Design review of an antibody Fv against a WYL domain-containing protein

The site on this WYL domain-containing protein from Pseudomonadota posed a problem of mixed chemistry. Prolines and other nonpolar side chains lay among acidic and basic ones, across a surface made of helix, strands and loops. A binder had to cover the oily parts without leaving the charged groups cut off from both water and a partner.

Target sequence: MNEMSSPVETARSGPPPSPATIFEAIVKQQAVAASYNRGEVTLAPHVIYTRHDEIYVDAITLDRDGRPPKEEKLGAFKLSGLAGLRITPRRFTPSALFDPKDKRYEGTLLMAVEQG

Starting design: VH: EVQLVESGGGLVQPGGSLRLSCAASGFTLSGVIMNWVRQAPGKGLEWVGEIFSAKRVVVTHYAESVKGRFTISRDDSKNSLYLQMNSLKTEDTAVYYCARQIFGFDSKGTFLNYLDPWGQGTTVTVSS VL: DIVMTQTPLSLSVTPGQPASISCKSSQSLVRSEEYTNLNWVLQKPGQSPQRLIYEVSNRFSGVPDRFSGSGSGTDFTLKISRVEAEDVGVYYCMQSYEGITFGQGTKLEIK

All structures and binding outcomes described here came from computation, and none was measured. Binder residues are marked VH or VL, and numbering runs sequentially along each chain rather than by an antibody scheme. Each variant was made from and compared with the template, meaning the best design up to that point.

1. VL R31→S, in CDR-L1, left the design about as likely to bind by the model, and the template stayed as it was. The arginine had formed a salt bridge with target E24 and rested against I87, but it also sat near the like charge of target K28. Serine instead hydrogen-bonded to target K28 and made a backbone hydrogen bond with Q30. The new bonds and the relief of repulsion probably offset the lost salt bridge.

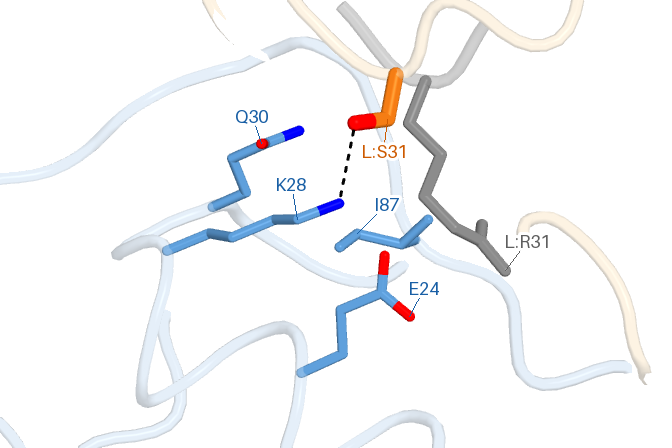
VL R31→S, with the old side chain in gray, the new one in orange, and target E24, K28, Q30 and I87 in blue. Here and below, any dashes link polar atoms that lie close in one sampled model; the description keeps to bonds found in a majority of the models.

2. VH E50→N, in CDR-H2, made binding less likely in the model and was dropped. The glutamate had hydrogen-bonded to target S18. Asparagine is shorter and neutral, so it may have failed to hold that bond, although the variant gave no reliable structure in which to check.

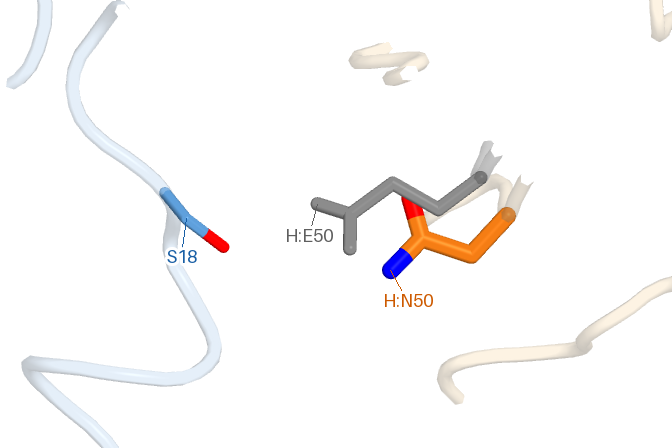
VH E50→N beside target S18.

3. With VH I33→V, in CDR-H1, the model rated the design far less likely to bind, and the swap was discarded. The isoleucine had lain against target P19, A20 and F23, a nonpolar patch on the helix. The valine variant could not be placed with confidence. Valine is only one carbon smaller, which suggested that this patch needed to be closely filled.

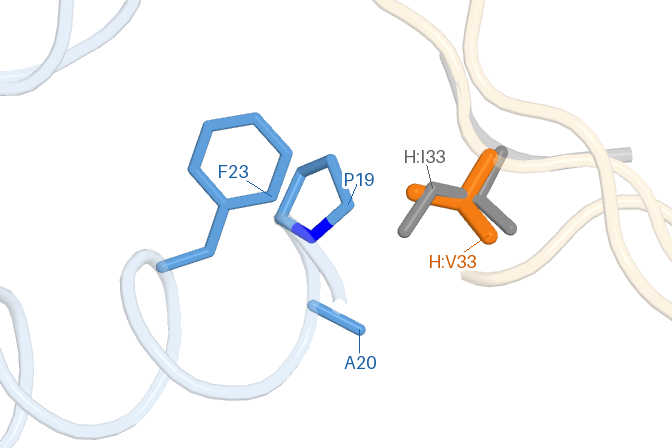
VH I33→V with target P19, A20 and F23.

4. VH V57→R, in CDR-H2, was predicted to be far less likely to bind, so the template kept valine. That residue had nestled against target T50, D53, E54 and I55. Arginine might seem a match for the two acids, but no dependable binding arrangement emerged. Its long, charged side chain probably fitted poorly where a compact nonpolar one had sat.

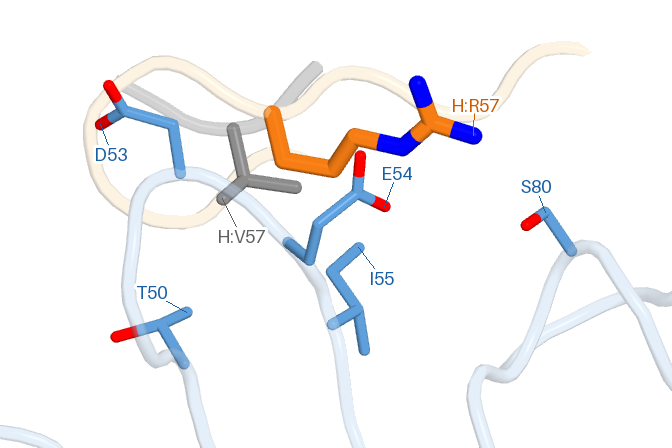
VH V57→R among target T50, D53, E54, I55 and S80.

5. VH A54→G, also in CDR-H2, made the design much less likely to bind by the model and was not kept. The alanine had only grazed target T50 and L110, and the variant's position on the target was uncertain. Such light contacts did not explain so large a loss. Glycine may have made the loop too flexible to hold its neighbors in place.

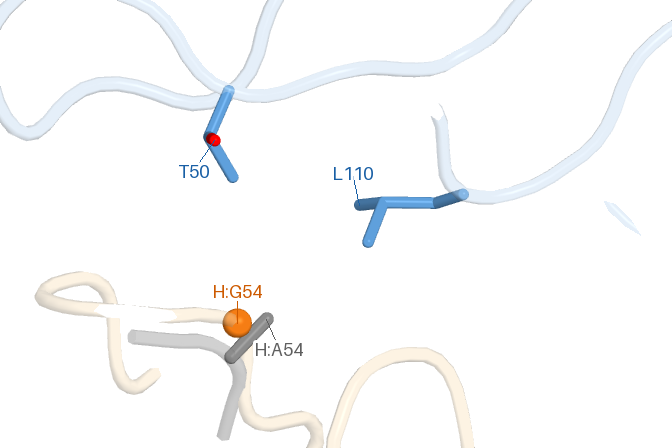
VH A54→G near target T50 and L110.

6. After VH F52→I, in CDR-H2, predicted binding was far less likely, and the template stood. The phenylalanine ring had spanned target P19 and F23 on the helix and I55 and L110 on the strands. No trustworthy complex was obtained with isoleucine. Nonpolar character alone was apparently not enough without the reach and flat face of the ring.

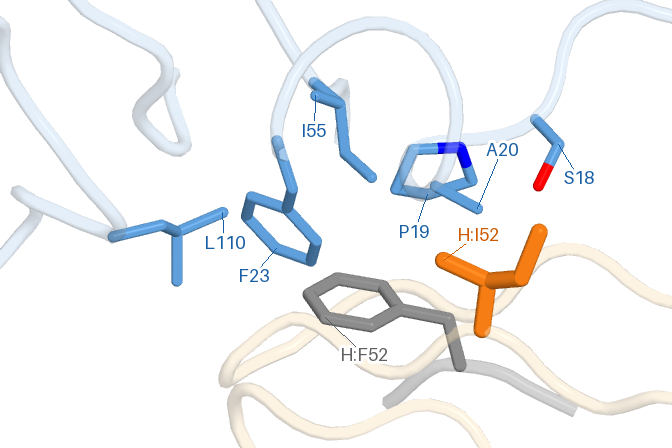
VH F52→I, with the variant laid onto the template's pose, beside target S18, P19, A20, F23, I55 and L110.

7. VL R31→Y, in CDR-L1, came out less likely to bind in the model and was set aside. Tyrosine kept the contact with target I87 but lost the packing and salt bridge with E24. Serine had given up the same bridge at no clear cost, so the likely difference was that tyrosine made no hydrogen bonds in return.

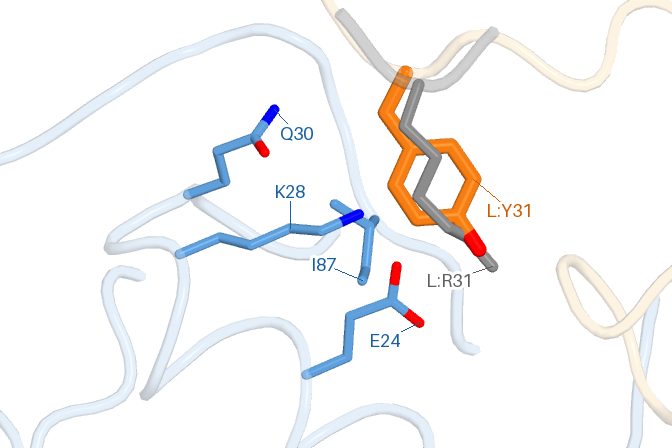
VL R31→Y with target E24, K28, Q30 and I87.

8. The model judged VH G31→Y, in CDR-H1, less likely to bind, and glycine stayed. The glycine had made only glancing contact with target F23, and the variant could not be positioned reliably. The contacts left the cause open, though a bulky ring may have crowded the interface or altered the loop.

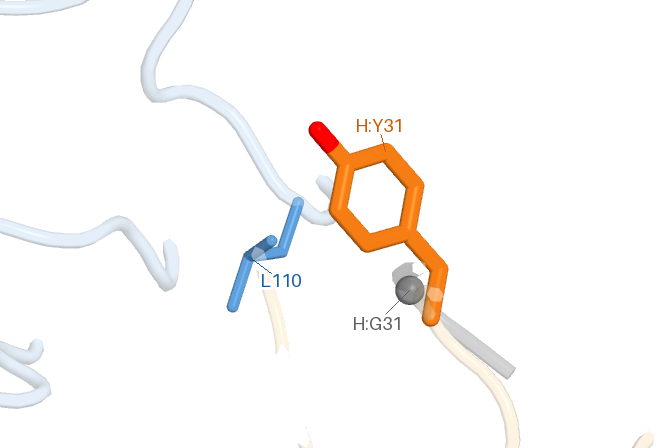
VH G31→Y near target L110.

9. VL S32→T, in CDR-L1, left the modelled likelihood of binding about level and was not adopted. Serine had just brushed target Q30, whereas threonine, with its extra methyl group, settled against Q30 and P89. Elsewhere, VL E98 lost its contact with target P15. The gain and the loss may have cancelled.

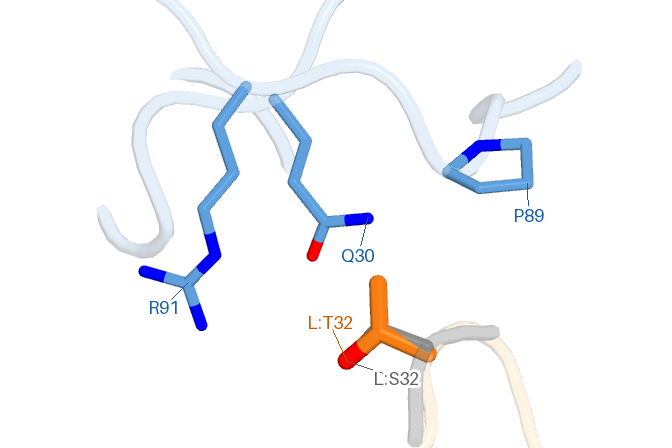
VL S32→T with target Q30, P89 and R91.

10. VH V57→G, in CDR-H2, was far less likely to bind according to the model and went no further. It removed the side chain that had fitted against target T50, D53, E54 and I55, and no convincing complex remained. Together with the arginine result, this suggested a space that needed filling, but by something compact.

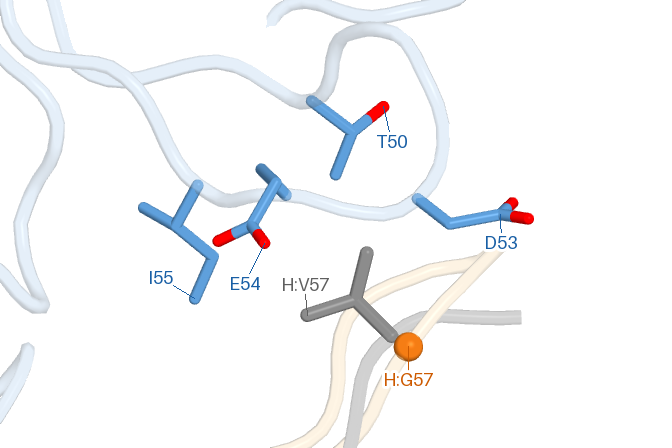
VH V57→G, with the variant laid onto the template's pose, beside target T50, D53, E54 and I55.

11. VH N113→H, in CDR-H3, made the design more likely to bind by the model, and this variant became the template. Both asparagine and histidine made only marginal contact with target E24, so the contacts did not account for the gain. One possibility was that the ring helped to support the shape of the loop.

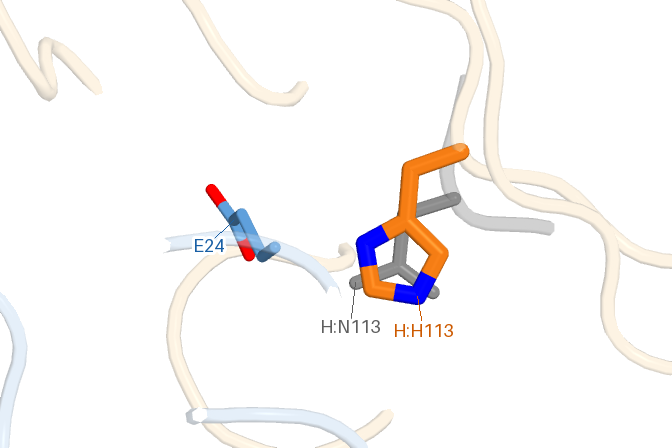
VH N113→H near target E24.

12. With VH I33→Y, in CDR-H1, binding became far less likely in the prediction, and isoleucine was retained. Its fit against target P19, A20 and F23 gave way to an uncertain placement. Since the smaller valine and the larger, more polar tyrosine both fared badly, the position appeared to demand a particular size and shape.

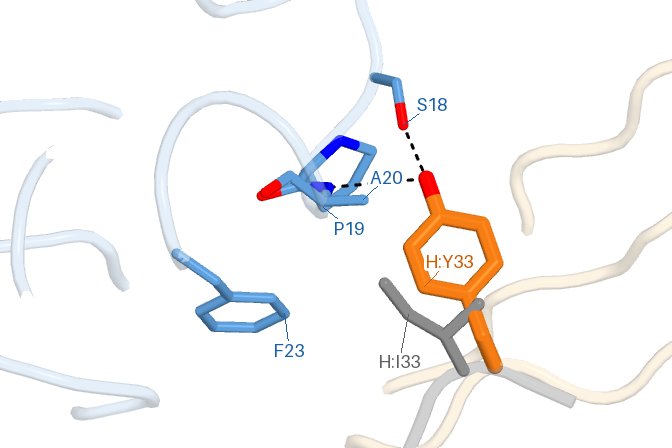
VH I33→Y with target S18, P19, A20 and F23.

13. The model rated VH F105→M, in CDR-H3, more likely to bind, and the swap joined VH H113 in the template. Phenylalanine had leaned on target V27, while methionine reached both V27 and K28. A flexible nonpolar chain can lie along the hydrocarbon part of a lysine, and it may have followed this stretch of helix better than a rigid ring.

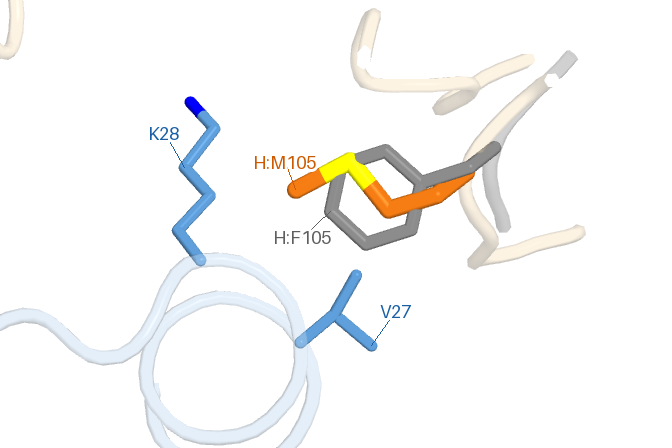
VH F105→M with target V27 and K28.

14. VH F52→E, in CDR-H2, left the design much less likely to bind by the model and was rejected. The ring's contacts with target P19, F23, I55 and L110 had all been nonpolar, and the glutamate variant yielded no reliable structure. Losing the ring, as with isoleucine, was the probable cause, perhaps compounded by the cost of burying a charge.

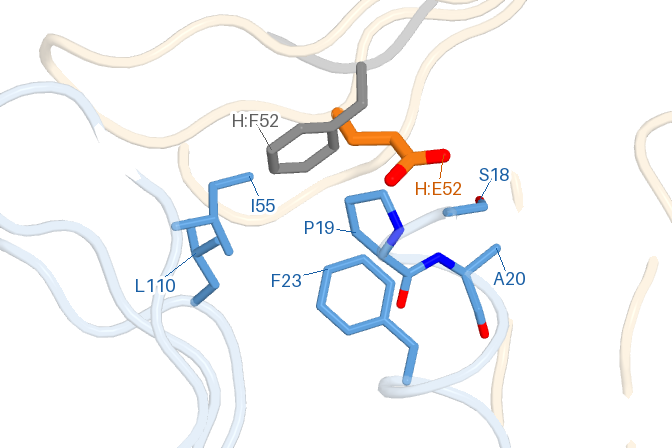
VH F52→E among target S18, P19, A20, F23, I55 and L110.

15. VH V57→N, in CDR-H2, was computed to be far less likely to bind, and the template was unchanged. Valine had sat against target D53, E54 and I55, but asparagine only skimmed T50, G107 and T108 as the binder shifted. In the new position, VH A54 met target T108, and VH K55 lay against target G107 with a hydrogen bond between their backbones. Meanwhile VH I33 lost target A20, VH F52 lost target F23, and VH E50 lost its bond to target S18. A polar residue of roughly valine's size thus seemed enough to unseat the binder from the helix.

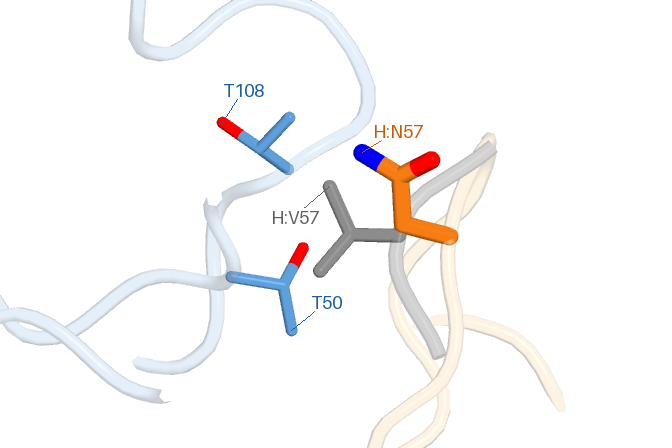
VH V57→N, with the old binder laid onto the new pose, beside target T50 and T108.

16. After VH R56→N, in CDR-H2, the model found binding about as likely as before, so arginine stayed. Both side chains lay against target D53, with asparagine offering a hydrogen bond in place of the salt bridge. A neutral polar partner apparently served this acid about as well as a charged one.

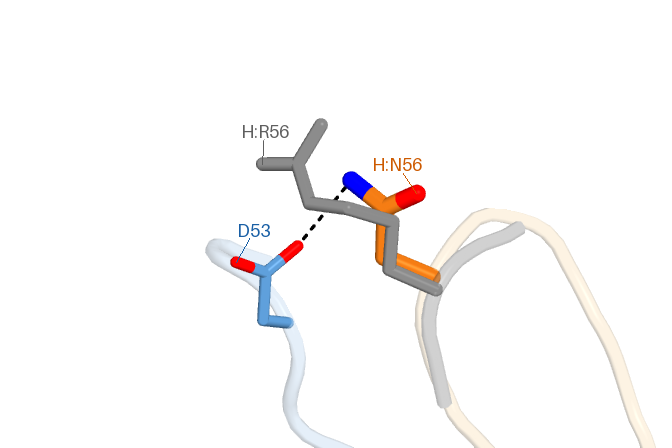
VH R56→N beside target D53.

17. VL N37→L, in CDR-L1, was more likely to bind by the model and was carried forward. The asparagine had hydrogen-bonded to target E24 and K28, whereas leucine scarcely reached E24. Nearby, VL S32 gained hydrogen bonds to target Q30 and the backbone of T88, along with packing against P89, and VL R31 was no longer close to the like charge of target K28. VH V59 lost contact with target P19, as did VH F103 with target E24. The benefit was probably indirect, arising from a resettling of CDR-L1 that outweighed these losses.

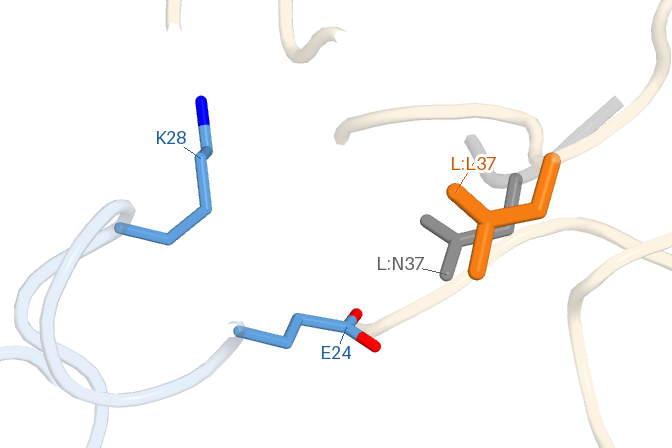
VL N37→L with target E24 and K28.

The best design overall carried VH N113→H, VH F105→M and VL N37→L. By the model it was far more likely to bind than the starting design, and its interface was predicted with confidence.

Final design: VH: EVQLVESGGGLVQPGGSLRLSCAASGFTLSGVIMNWVRQAPGKGLEWVGEIFSAKRVVVTHYAESVKGRFTISRDDSKNSLYLQMNSLKTEDTAVYYCARQIFGMDSKGTFLHYLDPWGQGTTVTVSS VL: DIVMTQTPLSLSVTPGQPASISCKSSQSLVRSEEYTLLNWVLQKPGQSPQRLIYEVSNRFSGVPDRFSGSGSGTDFTLKISRVEAEDVGVYYCMQSYEGITFGQGTKLEIK

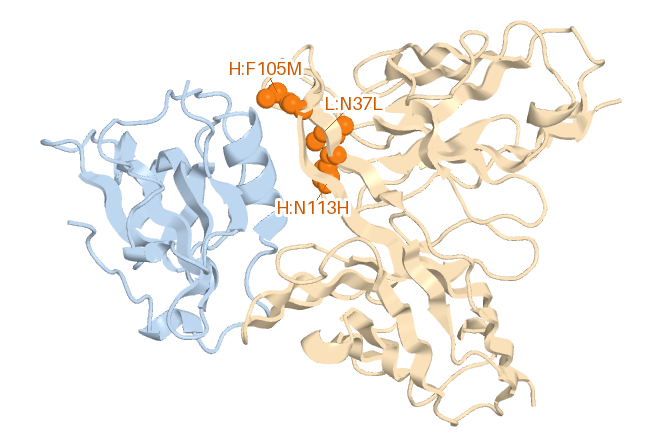
The whole final complex, with the target in pale blue, the binder in pale orange, and the side chains that differ from the start as orange spheres.

The predictions favored a closely fitted nonpolar core. It comprised isoleucine at VH 33 against target P19, A20 and F23, an aromatic ring at VH 52 spanning helix and strands, and a compact valine at VH 57 beside target I55. Every swap tried at these positions made predicted binding far less likely, as did glycine in place of VH A54. VH F103 and F111 covered more of the helix but were never varied. At VH 105, next to target V27, flexible methionine was preferred to phenylalanine.

Around that core, the predictions favored polar partners, with more freedom in their identity. Glutamate at VH 50 was preferred to asparagine opposite target S18, but the salt bridges from VH R56 to target D53 and from VL R31 to target E24 could each be traded for hydrogen bonds. In the final design, VL S32 and Y35 hydrogen-bonded to target Q30, and VL E34 paired with target K28 and R91. Histidine at VH 113 and leucine at VL 37 were favored despite making little direct contact. The changes to avoid, by the model, were shrinking or enlarging the side chains at VH 33, 52 and 57, putting polar or charged groups there, and placing tyrosine at VH 31 or VL 31.